# Mutating a minibinder against human Protocadherin Fat 4

The target is a cadherin domain of human Protocadherin Fat 4.

Target sequence: SQVAYSFVVFENVALGYHVGSVSASTMDLNSNISYLITTGDQKGMFAINQVTGQLTTANVIDREEQSFYQLKVVASGGTVTGDTMVNITVKDLNDNSPHF

Starting binder: SSKVFNRIKNKILKGKSLKERYKIVDKFVKDLEKAGEKAEDDLKDTARGIQNFMGSNKAVFTKMAIEAAENGDWDDALTILRKMLKQLVQFLMQ

Folding the sequences together gives this model.
Amino acid sequence: SQVAYSFVVFENVALGYHVGSVSASTMDLNSNISYLITTGDQKGMFAINQVTGQLTTANVIDREEQSFYQLKVVASGGTVTGDTMVNITVKDLNDNSPHF
Amino acid sequence: SSKVFNRIKNKILKGKSLKERYKIVDKFVKDLEKAGEKAEDDLKDTARGIQNFMGSNKAVFTKMAIEAAENGDWDDALTILRKMLKQLVQFLMQ
Repeated sequence: SQVAYSFVVFENVALGYHVGSVSASTMDLNSNISYLITTGDQKGMFAINQVTGQLTTANVIDREEQSFYQLKVVASGGTVTGDTMVNITVKDLNDNSPHF
Repeated sequence: SSKVFNRIKNKILKGKSLKERYKIVDKFVKDLEKAGEKAEDDLKDTARGIQNFMGSNKAVFTKMAIEAAENGDWDDALTILRKMLKQLVQFLMQ
């Protein structure tokens, strides 16, 4: 686990594109950990798998609309919770253009 | 017992793709946003329905959504509910 995560995603990636993963741990290793994005994504552009912590796109990302996201992810392991920040930078397709 | 939750779950199941199912969720949440805080019971019913259907490890998130709604933090409550519903979509697709 980390205090913060940083990921990059290109705009216009296919819906369901894997952006990255977060991982939480707890001293109670018998607890099932569940994940949720709680802040930073009011338009619902991302989804997080409740079991695996895999972060995917849930809408088509438009860099002109928003080029940076700072998400708060809460992990719940029964009676205890933790949170982390997930920073996502959106890059446009011009960053993939050939350079001379 | 959970009329609102069963309605949205059944609508989601009729979607033919991930994209369509997410759009169904977004429309449902936009309808709640348009109704405003008078739709508080619908939000709570939906959050509790998700918890009952997906399992008890959702209890913290259900409490967060309900408390936000009861505190008048309607935008926060809707954000949490949207996220829970998109996780329901993923659960229903595997």

However plausible they look, the structures and binding effects described here are all computed, and none has been measured.

Trial 1. Compared with the starting design, our first template, the binder carrying Met64His and Arg82Asp shows a predicted loss of affinity. Helix 4 trades a flexible hydrophobic side chain for a polar ring, and a charge on helix 5 is reversed. Neither binder docks convincingly, so no contact explains the loss.

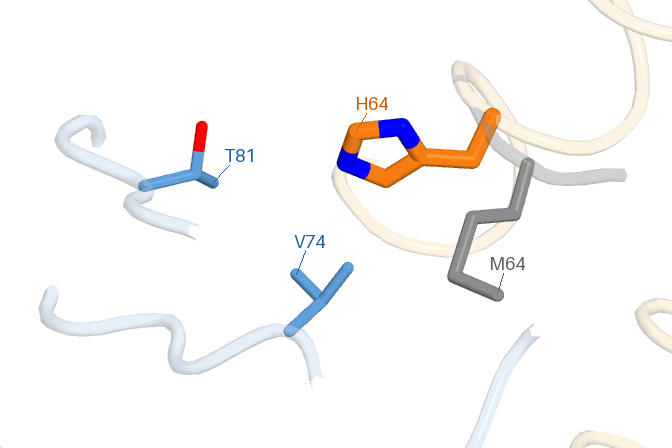
Met64His near target Val74 and Thr81, with the old binder overlaid on the new pose, the old side chain gray, the new one orange and target residues blue. Each close-up shows one of several predicted models, with close polar atoms joined by dashes; the text goes by what most predictions agree on, which may be fewer bonds.

Trial 2. Put simply, Tyr22Asp with Lys83Ile is expected to make the binder stick less tightly. An aromatic ring on helix 2 gives way to a short acid, while helix 5 exchanges a positive charge for a branched hydrocarbon. Without a reliable pose we cannot assign the cost, and the template stays.

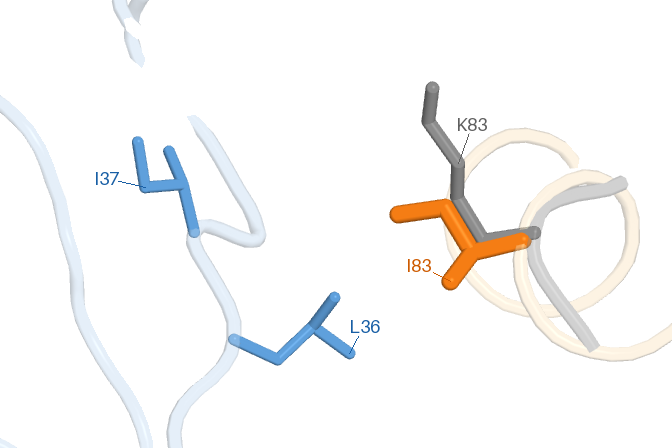
Lys83Ile beside target Leu36 and Ile37, with the old binder overlaid on the new pose.

Trial 3. In this model, Lys19Met and Met64Thr appear to leave the binder worse at binding. Helix 2 loses a charge, and helix 4 gains a beta-branched residue, which helices generally tolerate less well than methionine. Both replacements of Met64 accompany losses, though neither is tested alone.

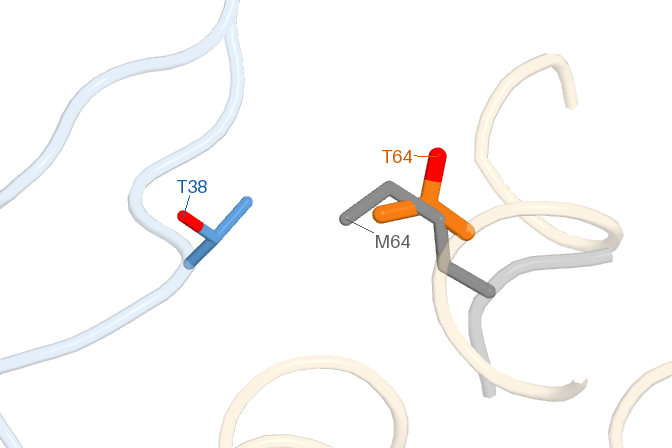
Met64Thr with target Thr38.

Trial 4. The Tyr22Val and Phe61Trp variant is predicted to bind worse. The side chain on helix 2 shrinks while the ring on helix 4 grows. Both sites remain hydrophobic, so shape may matter, but the docking is too uncertain to show a clash or a cavity.

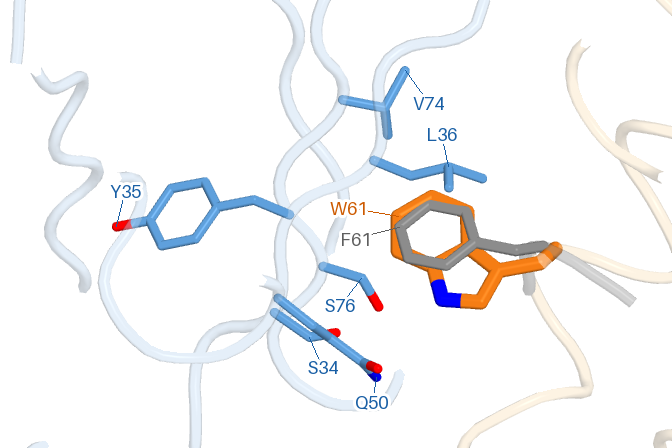
Phe61Trp among target Ser34, Tyr35, Leu36 and Val74.

Trial 5. Against the template, still the starting design, Asp26Asn with Glu37Pro lowers the computed affinity. The binder loses acidic groups on helix 2 and in a loop, where proline also restricts the backbone. Charge or loop geometry could be responsible, and there are no dependable contacts to distinguish them.

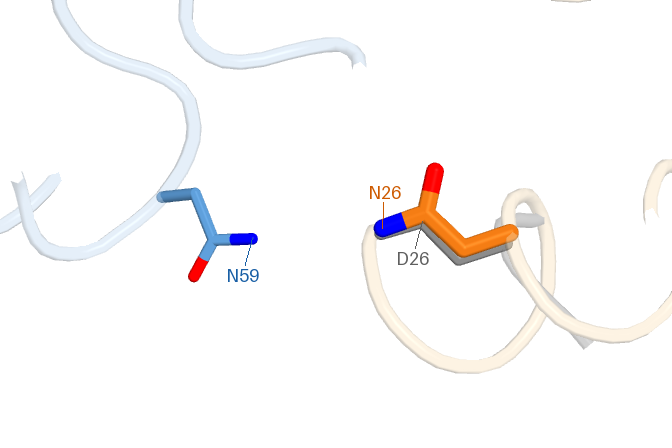
Asp26Asn with target Asn59.

Trial 6. Tyr22Gly and Ile80Tyr loosen the binder's predicted hold and are dropped. Glycine removes a side chain from helix 2 and tends to destabilize helices, while tyrosine puts a bulky ring on helix 5. The cost could therefore lie in the binder's own fold, although that is conjecture.

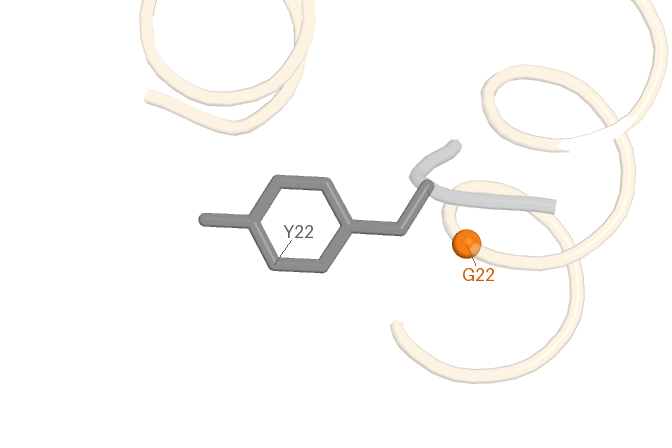
Tyr22Gly, with the old binder overlaid on the new pose and no target residue near enough to draw.

Trial 7. As modelled, Asn57Gln and Val60His make a poorer binder. Both sit on helix 4, where one lengthens an amide and the other replaces a small hydrophobic group with a larger, polar ring. The binder's placement remains unresolved, as does the cause, and neither mutation is kept.

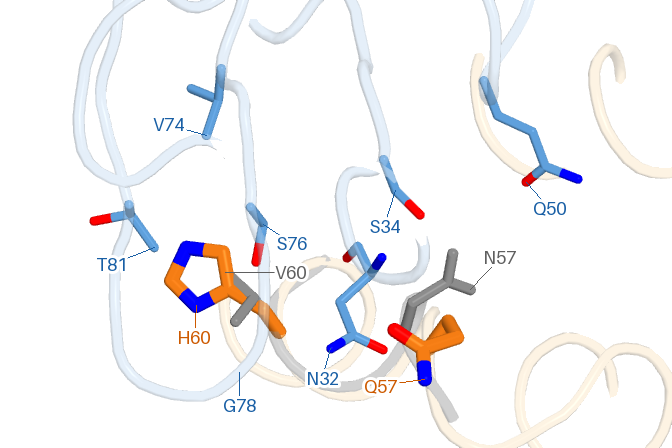
Asn57Gln and Val60His near target Ser34, Val74, Ser76 and Thr81.

Trial 8. The variant with Thr79Gln and Met84Trp is expected to bind worse than the template. Both mutations enlarge side chains on helix 5. A rigid indole may be harder to accommodate than a pliable methionine, but we have no trustworthy complex in which to check.

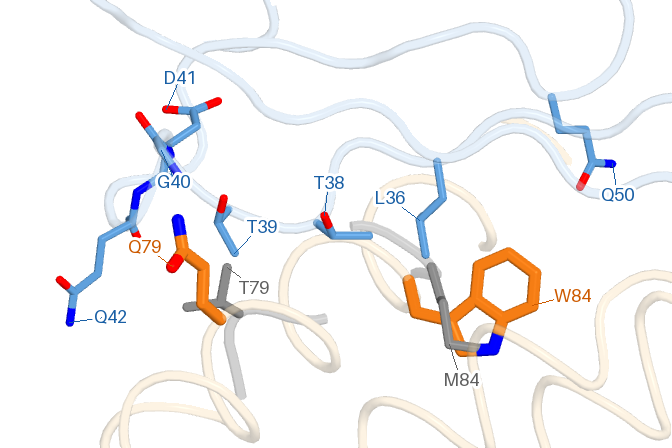
Thr79Gln and Met84Trp near target Leu36, Thr38 and Gln42.

Trial 9. Relative to the template, the binder carrying Met54Asn and Thr79Tyr loses predicted affinity. Helix 3 swaps a hydrophobic residue for a short amide, and helix 5 gains an aromatic ring. Enlarging binder Thr79 again coincides with a loss, though the partner mutations could account for both results.

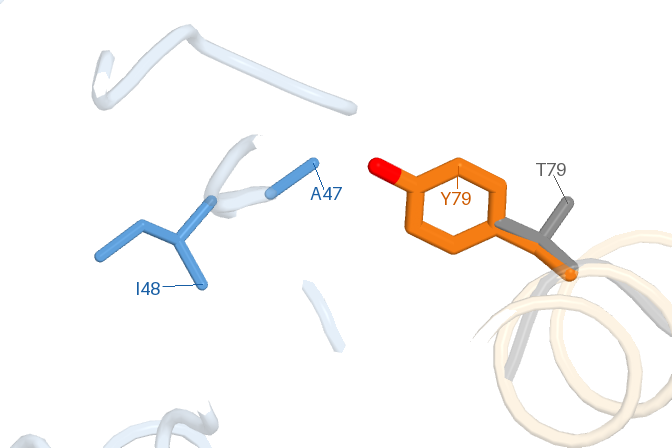
Thr79Tyr near target Ala47 and Ile48, with the old binder overlaid on the new pose.

Trial 10. With Tyr22Leu and Gln90Tyr, the binder is predicted to stick about as tightly as before. Leucine retains hydrophobic bulk on helix 2, and tyrosine replaces an amide near the end of helix 5. Both may be tolerated, or their effects may cancel. Docking is still uncertain, and the template is unchanged.

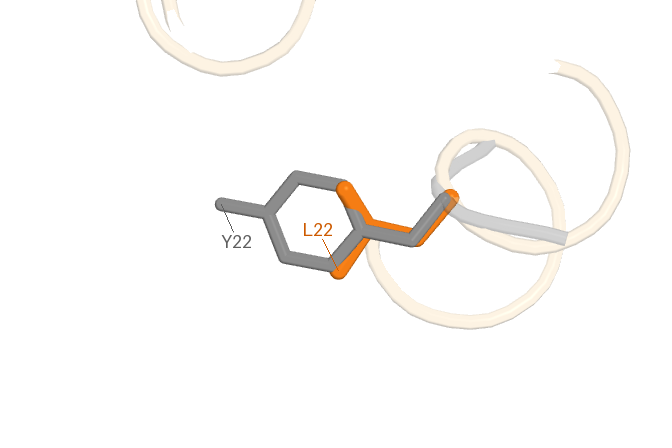
Tyr22Leu, with the old binder overlaid on the new pose and no target residue within drawing range.

Trial 11. In this model, Tyr22Ile and Lys86Tyr leave binding essentially no better or worse. Unlike the template, this variant has a definable interface. Binder Tyr86, on helix 5, hydrogen-bonds to the backbone of target Gly44 and rests against Gly44 and Ala58, while binder Ile22 just grazes Ala58. These reasonable-looking contacts bring no net advantage, so the pair is set aside.

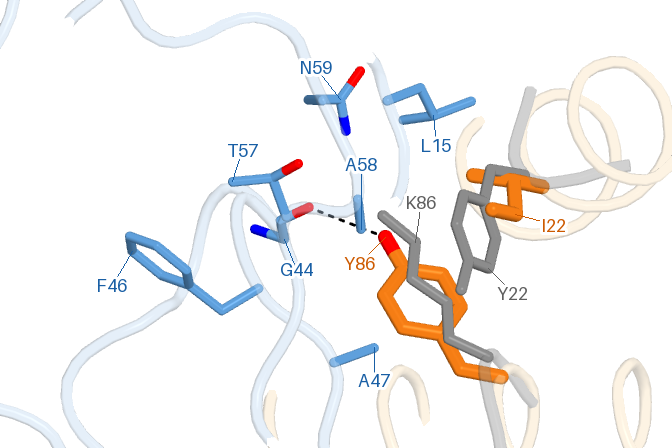
Lys86Tyr and Tyr22Ile near target Leu15, Gly44 and Ala58.

Trial 12. The Met54Thr and Phe61Tyr variant probably binds worse, according to the prediction. Helix 3 receives a smaller, branched residue, and the ring on helix 4 gains a hydroxyl, which is costly to bury without a partner. No settled pose tests that explanation, and the starting design remains the template.

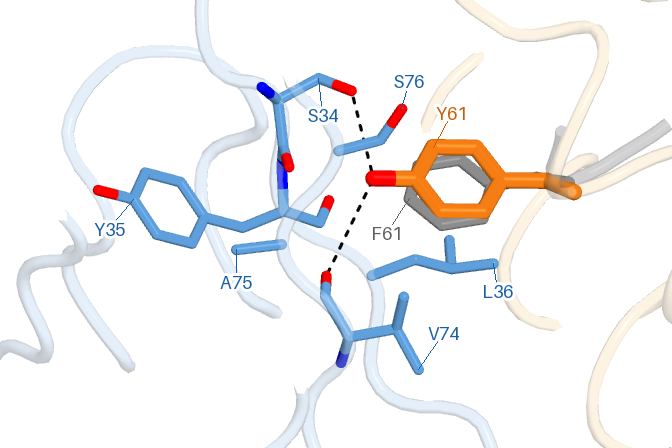
Phe61Tyr among target Ser34, Tyr35, Leu36, Val74 and Ser76.

Trial 13. Compared with the template, the binder carrying Lys58Leu and Lys83Asn shows a large gain in predicted affinity and becomes the new template. An ill-defined complex gives way to a definite one. Binder Leu58, on helix 4, lies against target Gln50. Binder Asn83, on helix 5, sits against target Leu36 and Ile37 and hydrogen-bonds to the Ile37 backbone. A neutral amide plausibly suits this strand because it can pair with the main chain without burying a charge, whereas the isoleucine of trial 2 offers no such side-chain bond. Still, the credit belongs to the pair.

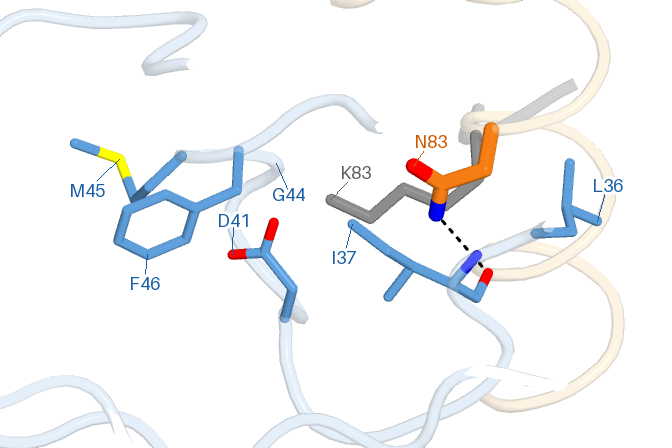
Lys83Asn near target Leu36, Ile37, Asp41 and Phe46.

Trial 14. Phe61Val with Asp75His makes the modelled binder stick far less tightly, and both are discarded. Binder Phe61 spans target Ser34, Tyr35, Leu36 and Val74, whereas valine reaches only Leu36. Binder position 75, on helix 5, merely brushes target Gln42 either way, so the missing ring is the likelier cause. Other contacts shift too: binder Asn57 gains hydrogen bonds with target Ser34 and Ser76, but binder Val60, Thr79 and Gln87 lose their respective contacts with target Ser76, Thr38 and the Gln50 backbone.

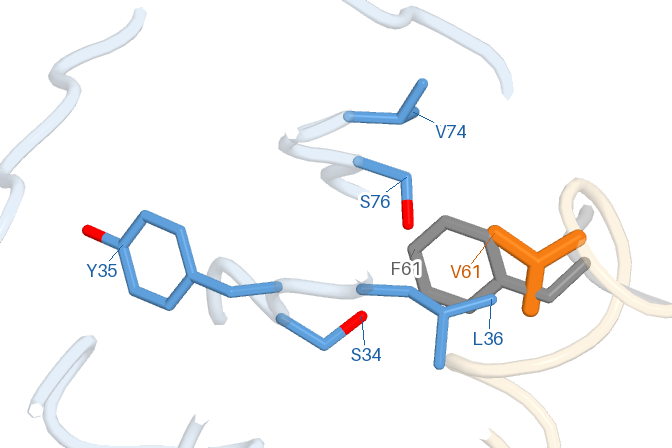
Phe61Val with target Ser34, Tyr35, Leu36 and Val74.

Trial 15. In this model, Arg21Lys and Leu58Gln appear to improve binding, and both enter the template. Binder position 21, on helix 2, makes no persistent target contact before or after. At position 58, glutamine hydrogen-bonds to target Gln50, where leucine only leaned on it. Matching amide to amide is the more obvious explanation, although it is not isolated. Meanwhile binder Lys86 settles onto target Gly44, and binder Gln87 trades a hydrogen bond to the backbone of target Gln50 for one to that of Tyr35.

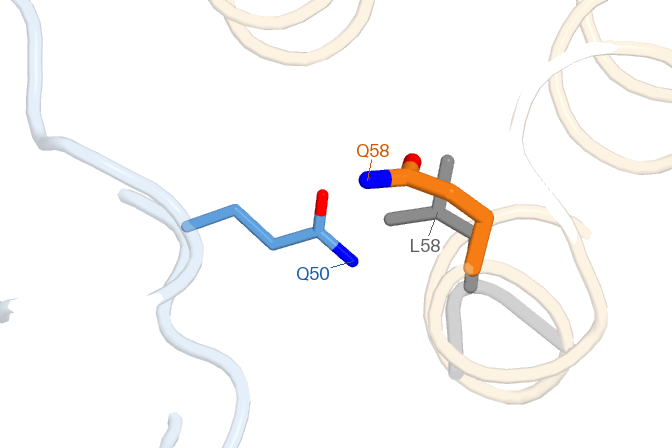
Leu58Gln with target Gln50.

Trial 16. The Lys19Met and Val60Tyr variant is predicted to bind worse, with some doubt, and is not kept. Binder position 19 touches target Leu15 with either side chain. Tyr60 retains valine's contacts with target Ser76 and Thr81 and adds Val74. Elsewhere, binder Tyr22 reaches target Ala47, and binder Glu33 and Asp75 hydrogen-bond to target Gln42, but binder Lys86 loses its packing against target Gly44 and Ala58. Perhaps the larger ring shifts the binder's seating; the added contacts evidently bring no net benefit.

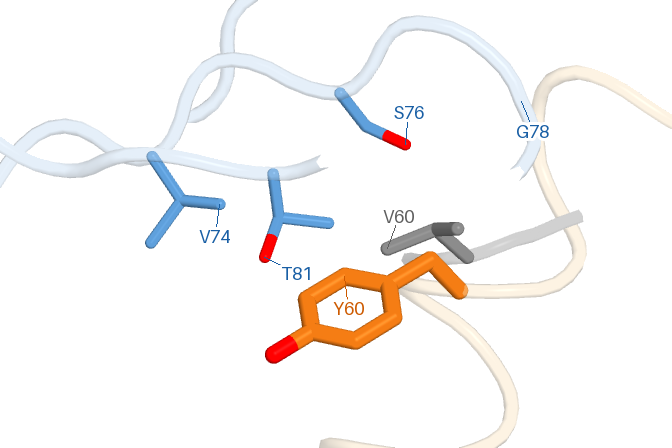
Val60Tyr near target Val74, Ser76 and Thr81.

Trial 17. Against the template, Asp76His with Asn83Gln gives a slight gain in computed affinity, and both are carried forward. On helix 5, Asp76 only skims target Thr38 and Thr39, whereas His76 lies against Thr38 and hydrogen-bonds to its backbone. Binder Gln83 still rests on target Leu36 and Ile37, but exchanges the Ile37 backbone bond for hydrogen bonds to Asp41 and the Phe46 backbone. Its extra methylene presumably supplies the reach. Either mutation could provide the small benefit.

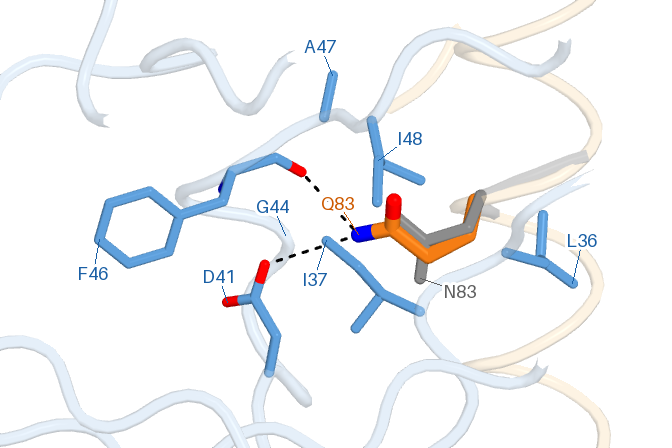
Asn83Gln among target Leu36, Ile37, Asp41 and Phe46.

Trial 18. Put simply, Gln83Lys with Met84Gln is expected to make the binder stick far less tightly, so the template stands. Binder Lys83 keeps the contacts with target Leu36, Ile37 and the Phe46 backbone, and even forms a salt bridge with Asp41. Next door, Met84 packs against target Leu36, which Gln84 scarcely reaches. Binder Ile80 also loses its packing against target Thr38, as does binder Lys86 against target Gly44 and Ala47, although binder Asn57 gains a hydrogen bond with target Ser34. Lost hydrophobic packing, the cost of stripping water from lysine, or both may outweigh the salt bridge.

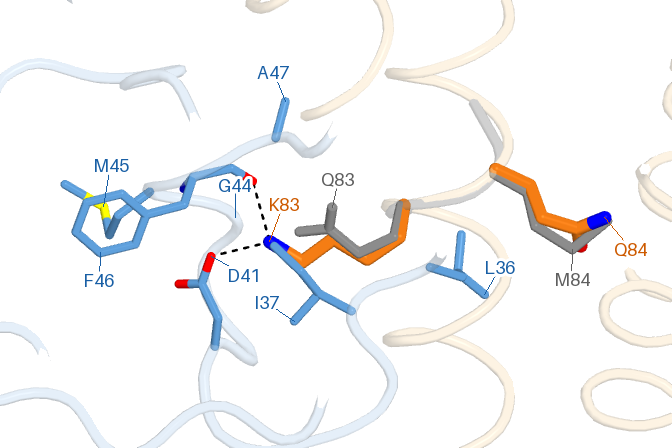
Gln83Lys and Met84Gln near target Leu36, Ile37, Asp41 and Phe46.

The best design is the template from trial 17, which differs from the start by Arg21Lys, Lys58Gln, Asp76His and Lys83Gln. Its interface is confidently modelled, and it is predicted to bind far better than the starting design.

Final binder: SSKVFNRIKNKILKGKSLKEKYKIVDKFVKDLEKAGEKAEDDLKDTARGIQNFMGSNQAVFTKMAIEAAENGDWDHALTILRQMLKQLVQFLMQ

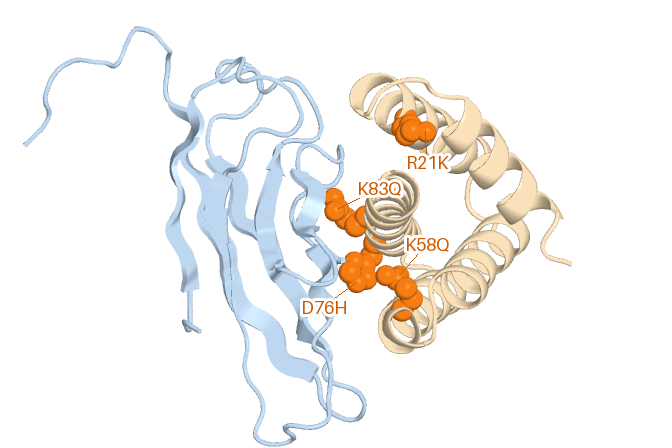
The whole final complex, with the target pale blue, the binder pale orange and side chains that differ from the start as orange spheres.

The predictions favor a binder that combines hydrophobic packing around target Leu36 and Val74 with hydrogen bonds to the nearby backbone. On helix 4, Phe61 covers that strand surface, with Met64 against target Val74 and compact Val60 against target Ser76 and Thr81. On helix 5, Met84 meets target Leu36 and Ile80 meets target Thr38. Binder Tyr22, on helix 2, contacts target Leu15 and Ala58, and its position seems also to tolerate leucine or isoleucine.

Helix 5 supplies most of the polar contacts. The favored residue at binder position 83 is a neutral amide. Around it, His76, Arg82, Lys86 and Gln87 donate hydrogen bonds to the target backbone, and Gln90 pairs with target Asn49. Glutamine also appears suitable at binder position 58, although its bond to target Gln50 is not among the final contacts.

The predictions argue against lysine at binder position 83, a smaller or larger substitute for Phe61, polar replacements for Met64 or Met84, and bulky rings at 60 or 84, even where they add attractive contacts. Because the mutations come in pairs, each of these preferences remains an inference.